The target is peptide-methionine (R)-S-oxide reductase, with the sequence: MTNTDDNTEKLSKEAHYVTQEQGTEPAFSGEYLDHKADGTYTCVVCGTELFDSDTKFESGTGWPSFSKARTDNIELQADKLRGMERTEVVCAHCDAHLGHVFDDGPTDDDNTDVPPTGKRYCINSAALEFKESTDEEQS

The starting nanobody, numbered sequentially rather than by an antibody scheme, is: QLQLVESGGGLVQAGGSLRLSCTASGSTDDEGWFRQGPGKEREFVAYIDLISGRTYYADSVKGRFTISRDNAKNTLYLQMNSLKSEDTAVYYCAAQEAGRPEYPAVWGKGTRVTVSS

This is the structural model for those sequences.
């Protein structure tokens, strides 16, 4: 028996559609689009830590955007429907669909507060949960 | 450049109805309605995925508002019924330009809706 199968039974309809059916939530509708709390965004299916709040930036796209992922916890795959034009981001531990990554993210020239990786991880809020930071980050 | 033009706003009594229109000058993918009330941040109202036909609504408008589209006229609609004073806002349409998924949306200039009690 696997815990991964049990985890998907508790998902909301929207989270299930996004993570299990490769759906995309409506632009500008997501819980985390304008979310600014300090903490860590985790996979809604398995709880794996995926993105840190200090990598989140405003992109104007209508989806949460991050310049950097916790790279050991995600996998990148070609998008089957369009193949060469999009790179899908999935959770490395449970294969949940999270969104896509693009090469138009912040760079050194953009005077940004997030890591200037050149990457934009465009992620569905419905695929995420948030774990707020403790005071431990003060030092 | 894709342009979006809203129309149909106005003054209406609480409990009344109004239908908003948004006409696009070019091909679009997903489209939606948003609103900004006095002293409030812009908020999501309704959205339609043009490929799947799926529709989405904010909880505050479910059962009262209906999003729809006339593809031949390239026009998005929002039917607003049972209007309340808290629905008073400037309503904007927004659309994804065709061929640019997950890029910044194009926005209309907005149309004002005022609900009087």
């Amino acid at each position: 028996m696997t815990n991964t199968d049990d985890n998907t039974e508790k998902l909301s309809k929207e989270a299930h559609y996004v993570t299990q059916e490769q759906g995309t939530e409506p632009a500008f509708s997501g819980e985390y689009l304008d979310h600014k709390a300090d903490g860590t965004y985790t996979c809604v299916v398995c709880g794996t830590e995926l993105f840190d709040s200090d990598t989140k930036f405003e992109s104007g796209t209508g989806w949460p955007s991050f310049s950097k992922a916790r790279t050991d916890n995600i996998e990148l795959q070609a998008d089957k429907l369009r193949g060469m034009e999009r790179t899908e981001v999935v959770c490395a531990h449970c294969d949940a669909h999270l969104g896509h990554v693009f090469d138009d993210g912040p760079t050194d020239d953009d005077n940004t507060d997030v890591p200037p990786t050149g990457k934009r991880y465009c992620i569905n809020s419905a695929a995420l949960e948030f774990k707020e930071s403790t005071d431990e980050e003060q030092s | 450049q894709l342009q979006l033009v809203e129309s149909g706003g106005g003054l209406v009594q609480a409990g009344g109805s109004l239908r908003l229109s948004c006409t696009a000058s070019g091909s679009t993918d997903d489209e939606g309605w948003f609103r900004q009330g006095p002293g409030k941040e812009r908020e999501f109202v309704a959205y339609i995925d043009l490929i799947s036909g799926r529709t989405y609504y904010a909880d505050s408008v479910k059962g009262r508002f209906t999003i729809s589209r006339d593809n031949a006229k390239n026009t998005l609609y929002l039917q607003m019924n049972s209007l309340k004073s808290e629905d008073t806002a400037v309503y904007y349409c927004a659309a994804q330009e065709a061929g640019r998924p997950e890029y910044p949306a194009v926005w209309g200039k907005g149309t004002r809706v005022t609900v009087s009690s």

Every structure and every effect on binding described here comes from computation, not from measurement.

Round 1 applies D30Y to the starting design, the initial reference, where D30 has no steady contact with the target. Predicted affinity rises sharply. The tyrosine lies against target W63, and hydrogen bonds appear from binder Y47, Q96 and A105 to the backbone of target A27, T61 and G60, respectively. Aromatic packing may therefore settle the wider interface. This variant becomes the reference.

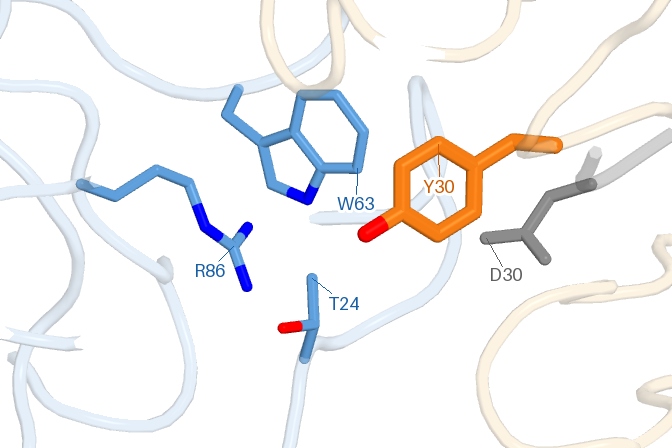
D30Y is shown with the old side chain in gray, the new one in orange, and target T24, W63 and R86 in blue. These views use one predicted model apiece and draw its polar contacts as dashes; the description keeps to bonds found in a majority of the models.

Round 2 combines Q96H+P104Q. Binder Q96 touches target W63 and hydrogen-bonds to the T61 backbone, while binder P104 rests on T61. The result is a better predicted binder, and both edits are kept. Histidine preserves the contacts at 96, and Q104 meets target G60 and hydrogen-bonds to the S59 backbone. Either the ring or the added bond could be responsible.

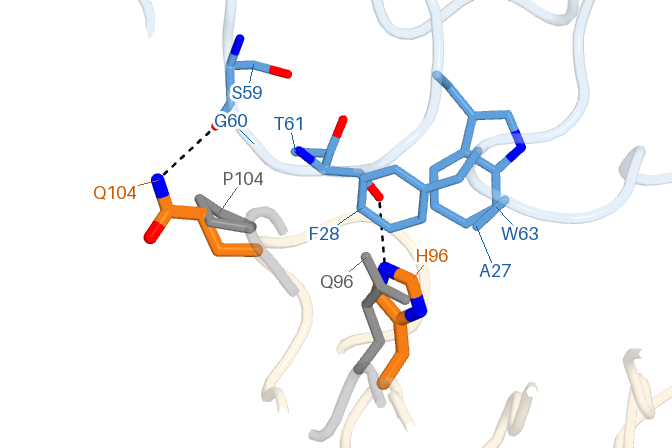
Q96H+P104Q is shown with target A27, F28, S59, G60, T61 and W63.

Round 3 tests Y47W+E102Y. Binder Y47 covers target P26 and A27, hydrogen-bonding to the A27 backbone. Binder E102 sits among target W63, H100, F102 and C122, with a salt bridge to R86, a hydrogen bond to H100 and a backbone hydrogen bond to R120. The variant is predicted to bind far more weakly and is dropped. W47 touches target E25 and P26 but loses A27, while Y102 trades the bonds to target R86 and H100 for one to T24. Lost polar pairing at either site could explain the fall.

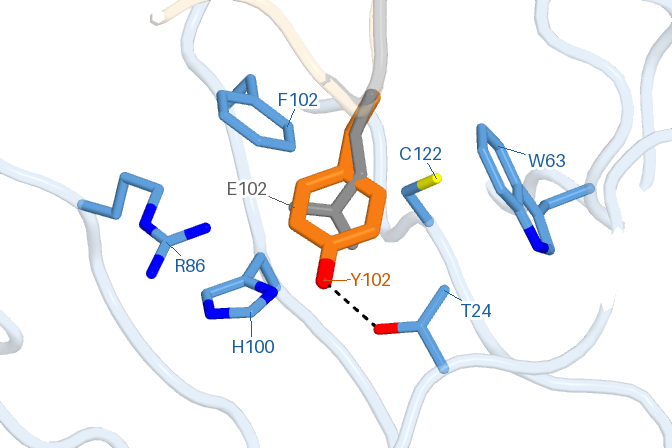
E102Y is shown with target T24, W63, R86, H100, F102 and C122.

In round 4, Y30S+Q104P replaces the tyrosine lying on target W63 and the glutamine contacting target S59 and G60. Predicted affinity falls, so the reference stands. S30 finds no lasting partner and P104 returns to target T61, while binder P101 gains contact with target R86. The missing aromatic packing is a plausible cause, although this round cannot separate the edits.

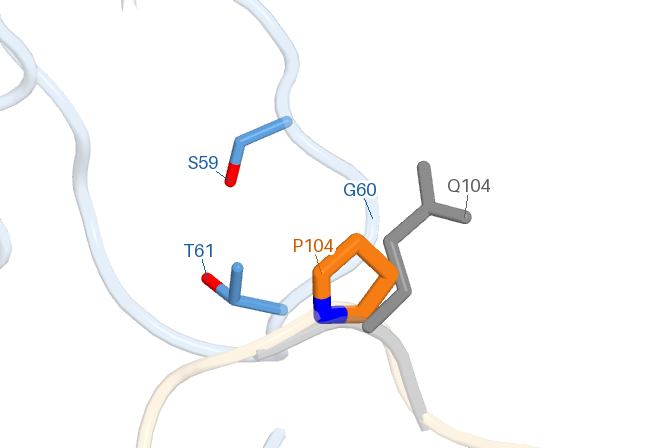
Q104P is shown beside target S59, G60 and T61.

Round 5 makes A105P, at an alanine that touches target F28 and shares a backbone hydrogen bond with G60. The edit is expected to help and is carried forward. Proline contacts both F28 and T61 of the target, though the hydrogen bond disappears and binder Q104 leaves G60. Added packing and a stiffer loop probably outweigh these losses.

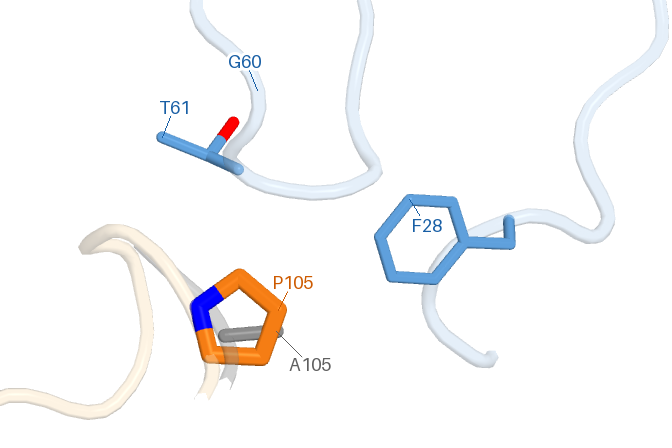
A105P is shown with target F28, G60 and T61.

Round 6 replaces that proline, seated against target F28 and T61, through P105R. This is predicted to be strongly deleterious, and proline stays. The complex cannot be modelled reliably, so its contacts are unknown, but a long, charged side chain may not fit a site that accepts small nonpolar ones.

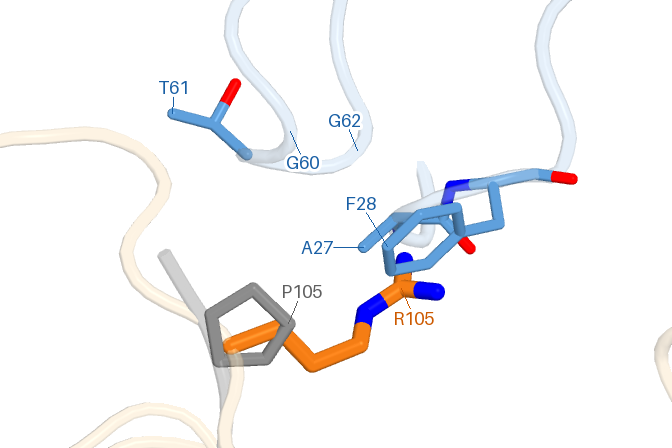
P105R is laid onto the earlier design's pose, with target A27, F28, G60, T61 and G62.

In round 7, R54N+E102R alters the arginine lying against target Y17 and the glutamate paired with target R86 and H100. The variant is a much poorer predicted binder and is set aside. No dependable binding geometry emerges. Repulsion between binder R102 and target R86 is plausible, but shortening residue 54 may also contribute.

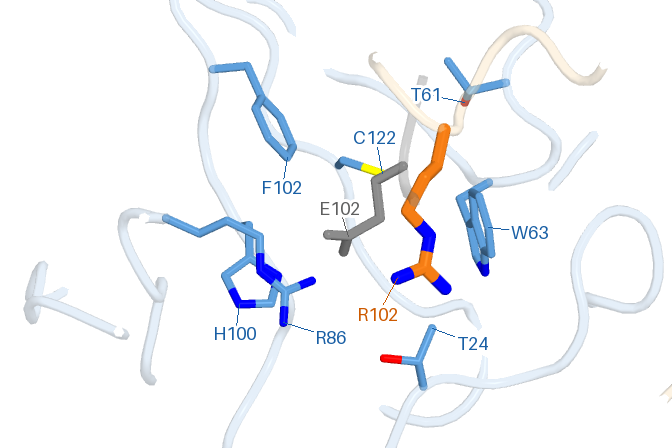
E102R is laid onto the earlier design's pose, near target W63, R86, H100, F102 and C122.

Round 8 introduces H96W where histidine touches target W63 and hydrogen-bonds to the T61 backbone. The design is predicted to bind more tightly and becomes the reference. Tryptophan keeps both interactions and also reaches target A27 and F28, while binder Q104 regains target G60. The indole seems to cover more nonpolar surface while still offering a hydrogen-bond donor.

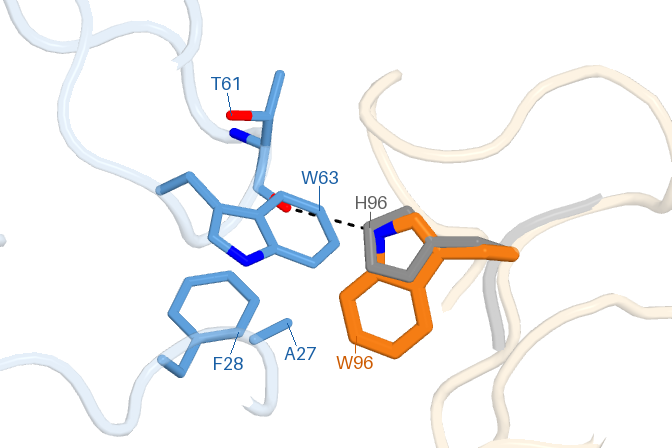
H96W is shown among target A27, F28, T61 and W63.

Round 9 tries I51L, at an isoleucine resting against target R82. The edit is predicted to be neutral and is not kept. Leucine makes the same contact, suggesting that the position of the side chain's branch matters little here.

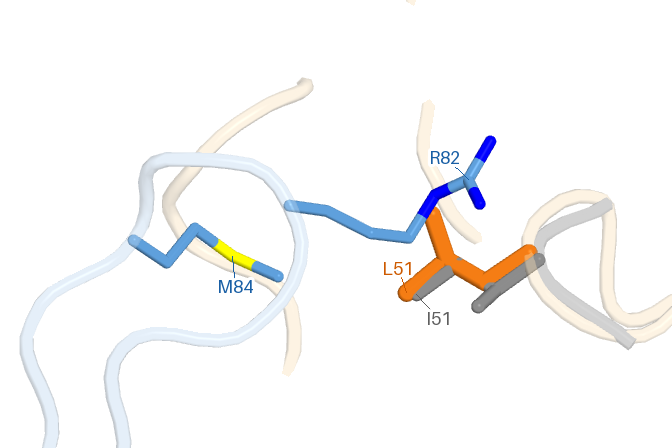
I51L is shown with target R82 and M84.

Round 10 tests E102Y alone, again replacing the partner of target R86 and H100. Predicted affinity falls, and glutamate is retained. Tyrosine keeps the surrounding packing and the backbone bond to target R120, and adds a hydrogen bond to T24, but the bonds to R86 and H100 vanish. Binder P101 also loses target M84. A neutral ring apparently cannot stand in for the carboxylate. The steeper fall in round 3 hints that Y47W carries its own cost, though the references differ.

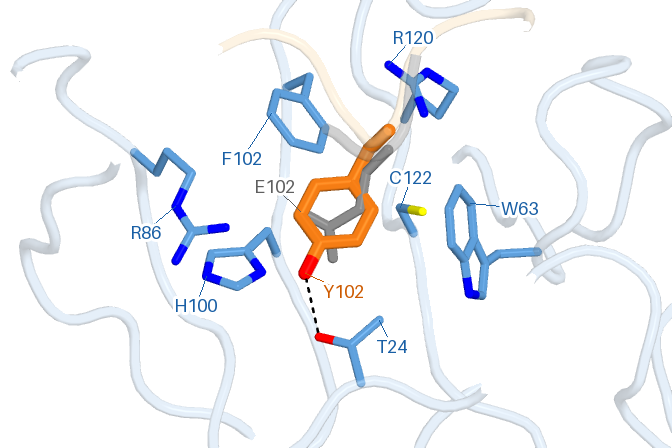
E102Y is shown with target T24, W63, R86, H100, F102, R120 and C122.

Round 11 makes E102W at the same glutamate, bonded to target R86 and H100. The edit is expected to hurt and is discarded. Tryptophan contacts target T24, W63, F102 and C122 and keeps the backbone bond to R120, but engages neither R86 nor H100. Bulk again seems a poor substitute for complementary charge.

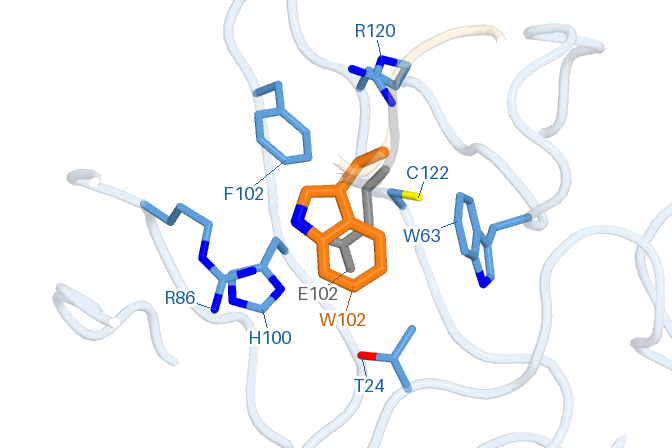
E102W is shown with target T24, W63, R86, H100, F102, R120 and C122.

In round 12, Q104P removes a glutamine that now touches target G60 and T61 and hydrogen-bonds to the S59 backbone. Predicted affinity is essentially unchanged, and Q104 remains. Proline keeps the packing without the hydrogen bond, which thus seems dispensable. This points toward Q96H in round 2 and Y30S in round 4 as the influential edits, although neighbouring residues have since changed.

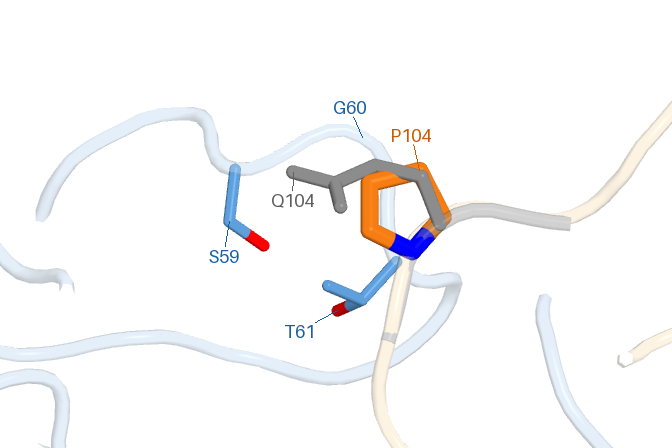
Q104P is shown with target S59, G60 and T61.

Round 13 pairs P101E+Q104Y, changing a proline that touches target M84 and the glutamine lying along target S59, G60 and T61. Predicted affinity falls steeply, and neither edit is kept. Y104 preserves the glutamine's contacts. E101 forms a salt bridge with target R86, while binder E102 loses its own bridge and its packing against target H100. The new glutamate may compete with its neighbour for R86, but a looser loop or the tyrosine's bulk could also matter.

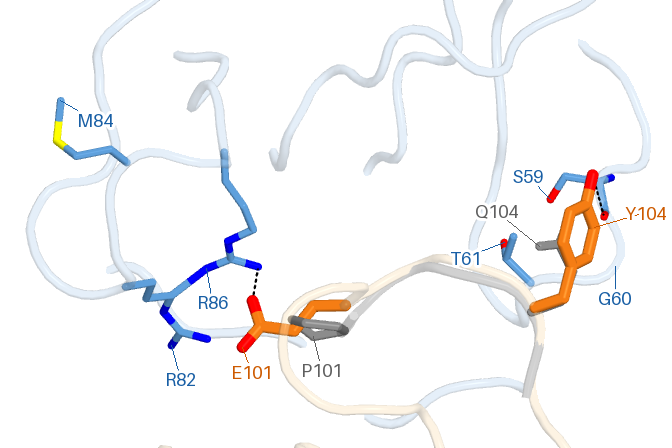
P101E+Q104Y is shown with target S59, G60, T61, R82, M84 and R86.

Round 14 applies R54W to the arginine lying against target Y17. The variant is a far poorer predicted binder, so arginine stays. Tryptophan still touches Y17, and the contacts do not explain the loss. Removing a positive charge near target E14 is one possible cause.

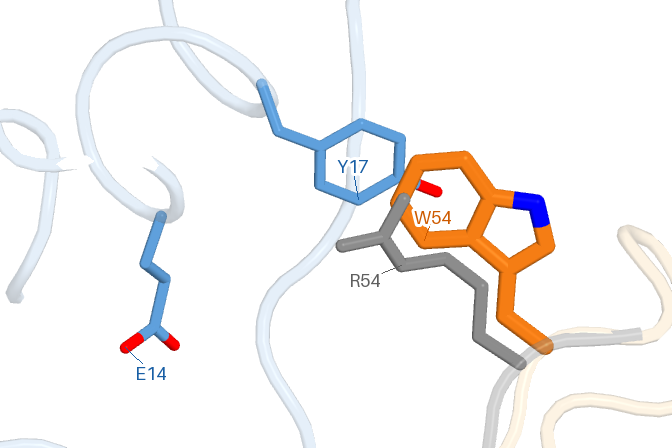
R54W is shown beside target E14 and Y17.

Round 15 makes Y56I, at a tyrosine resting on target P26. The edit is expected to hurt considerably and is rejected. Isoleucine also touches P26, and binder R54 even gains a salt bridge to target E14, leaving no obvious cause among the contacts. A flat aromatic ring may suit proline better than a branched side chain does.

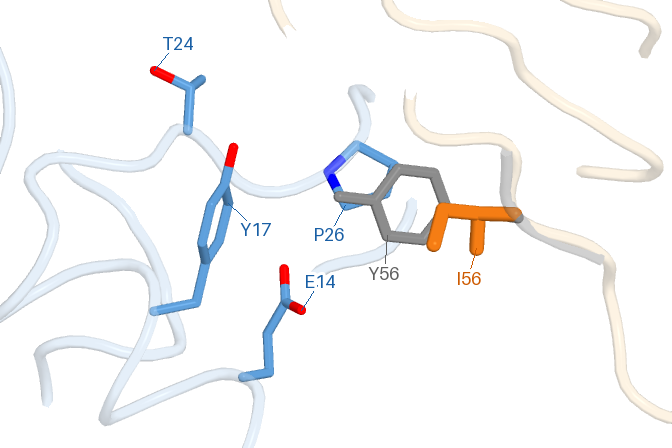
Y56I is shown with target E14, Y17, T24 and P26.

The best design overall is the reference from round 8. It carries D30Y+Q96W+P104Q+A105P and is predicted to bind far more tightly than the start: QLQLVESGGGLVQAGGSLRLSCTASGSTDYEGWFRQGPGKEREFVAYIDLISGRTYYADSVKGRFTISRDNAKNTLYLQMNSLKSEDTAVYYCAAWEAGRPEYQPVWGKGTRVTVSS

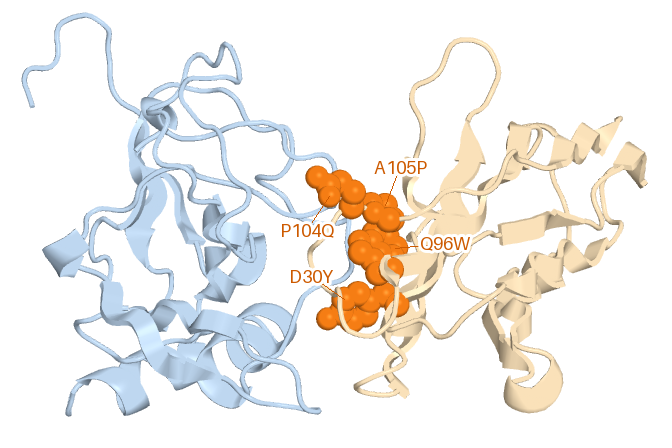
The whole final complex is shown with the target in pale blue, the binder in pale orange, and side chains that differ from the start as orange spheres.

Against this target, the predictions favor a binder that combines ring packing with one well-placed acid. Tyrosine at binder position 30 and tryptophan at 96 cover target W63, with the tryptophan and a compact proline at 105 also meeting target F28. Glutamate at binder position 102, paired with target R86 and H100, is preferred to either aromatic replacement. The predictions also favor keeping binder R54 against target Y17, binder Y56 against target P26 and, less certainly, binder Y47 at the target A27 backbone. Binder position 51 accepts isoleucine or leucine, and 104 glutamine or proline. Best avoided in the binder are arginine at 105, tryptophan at 54, isoleucine at 56 and, on evidence from paired edits only, a positive charge at 102 or a competing acid at 101.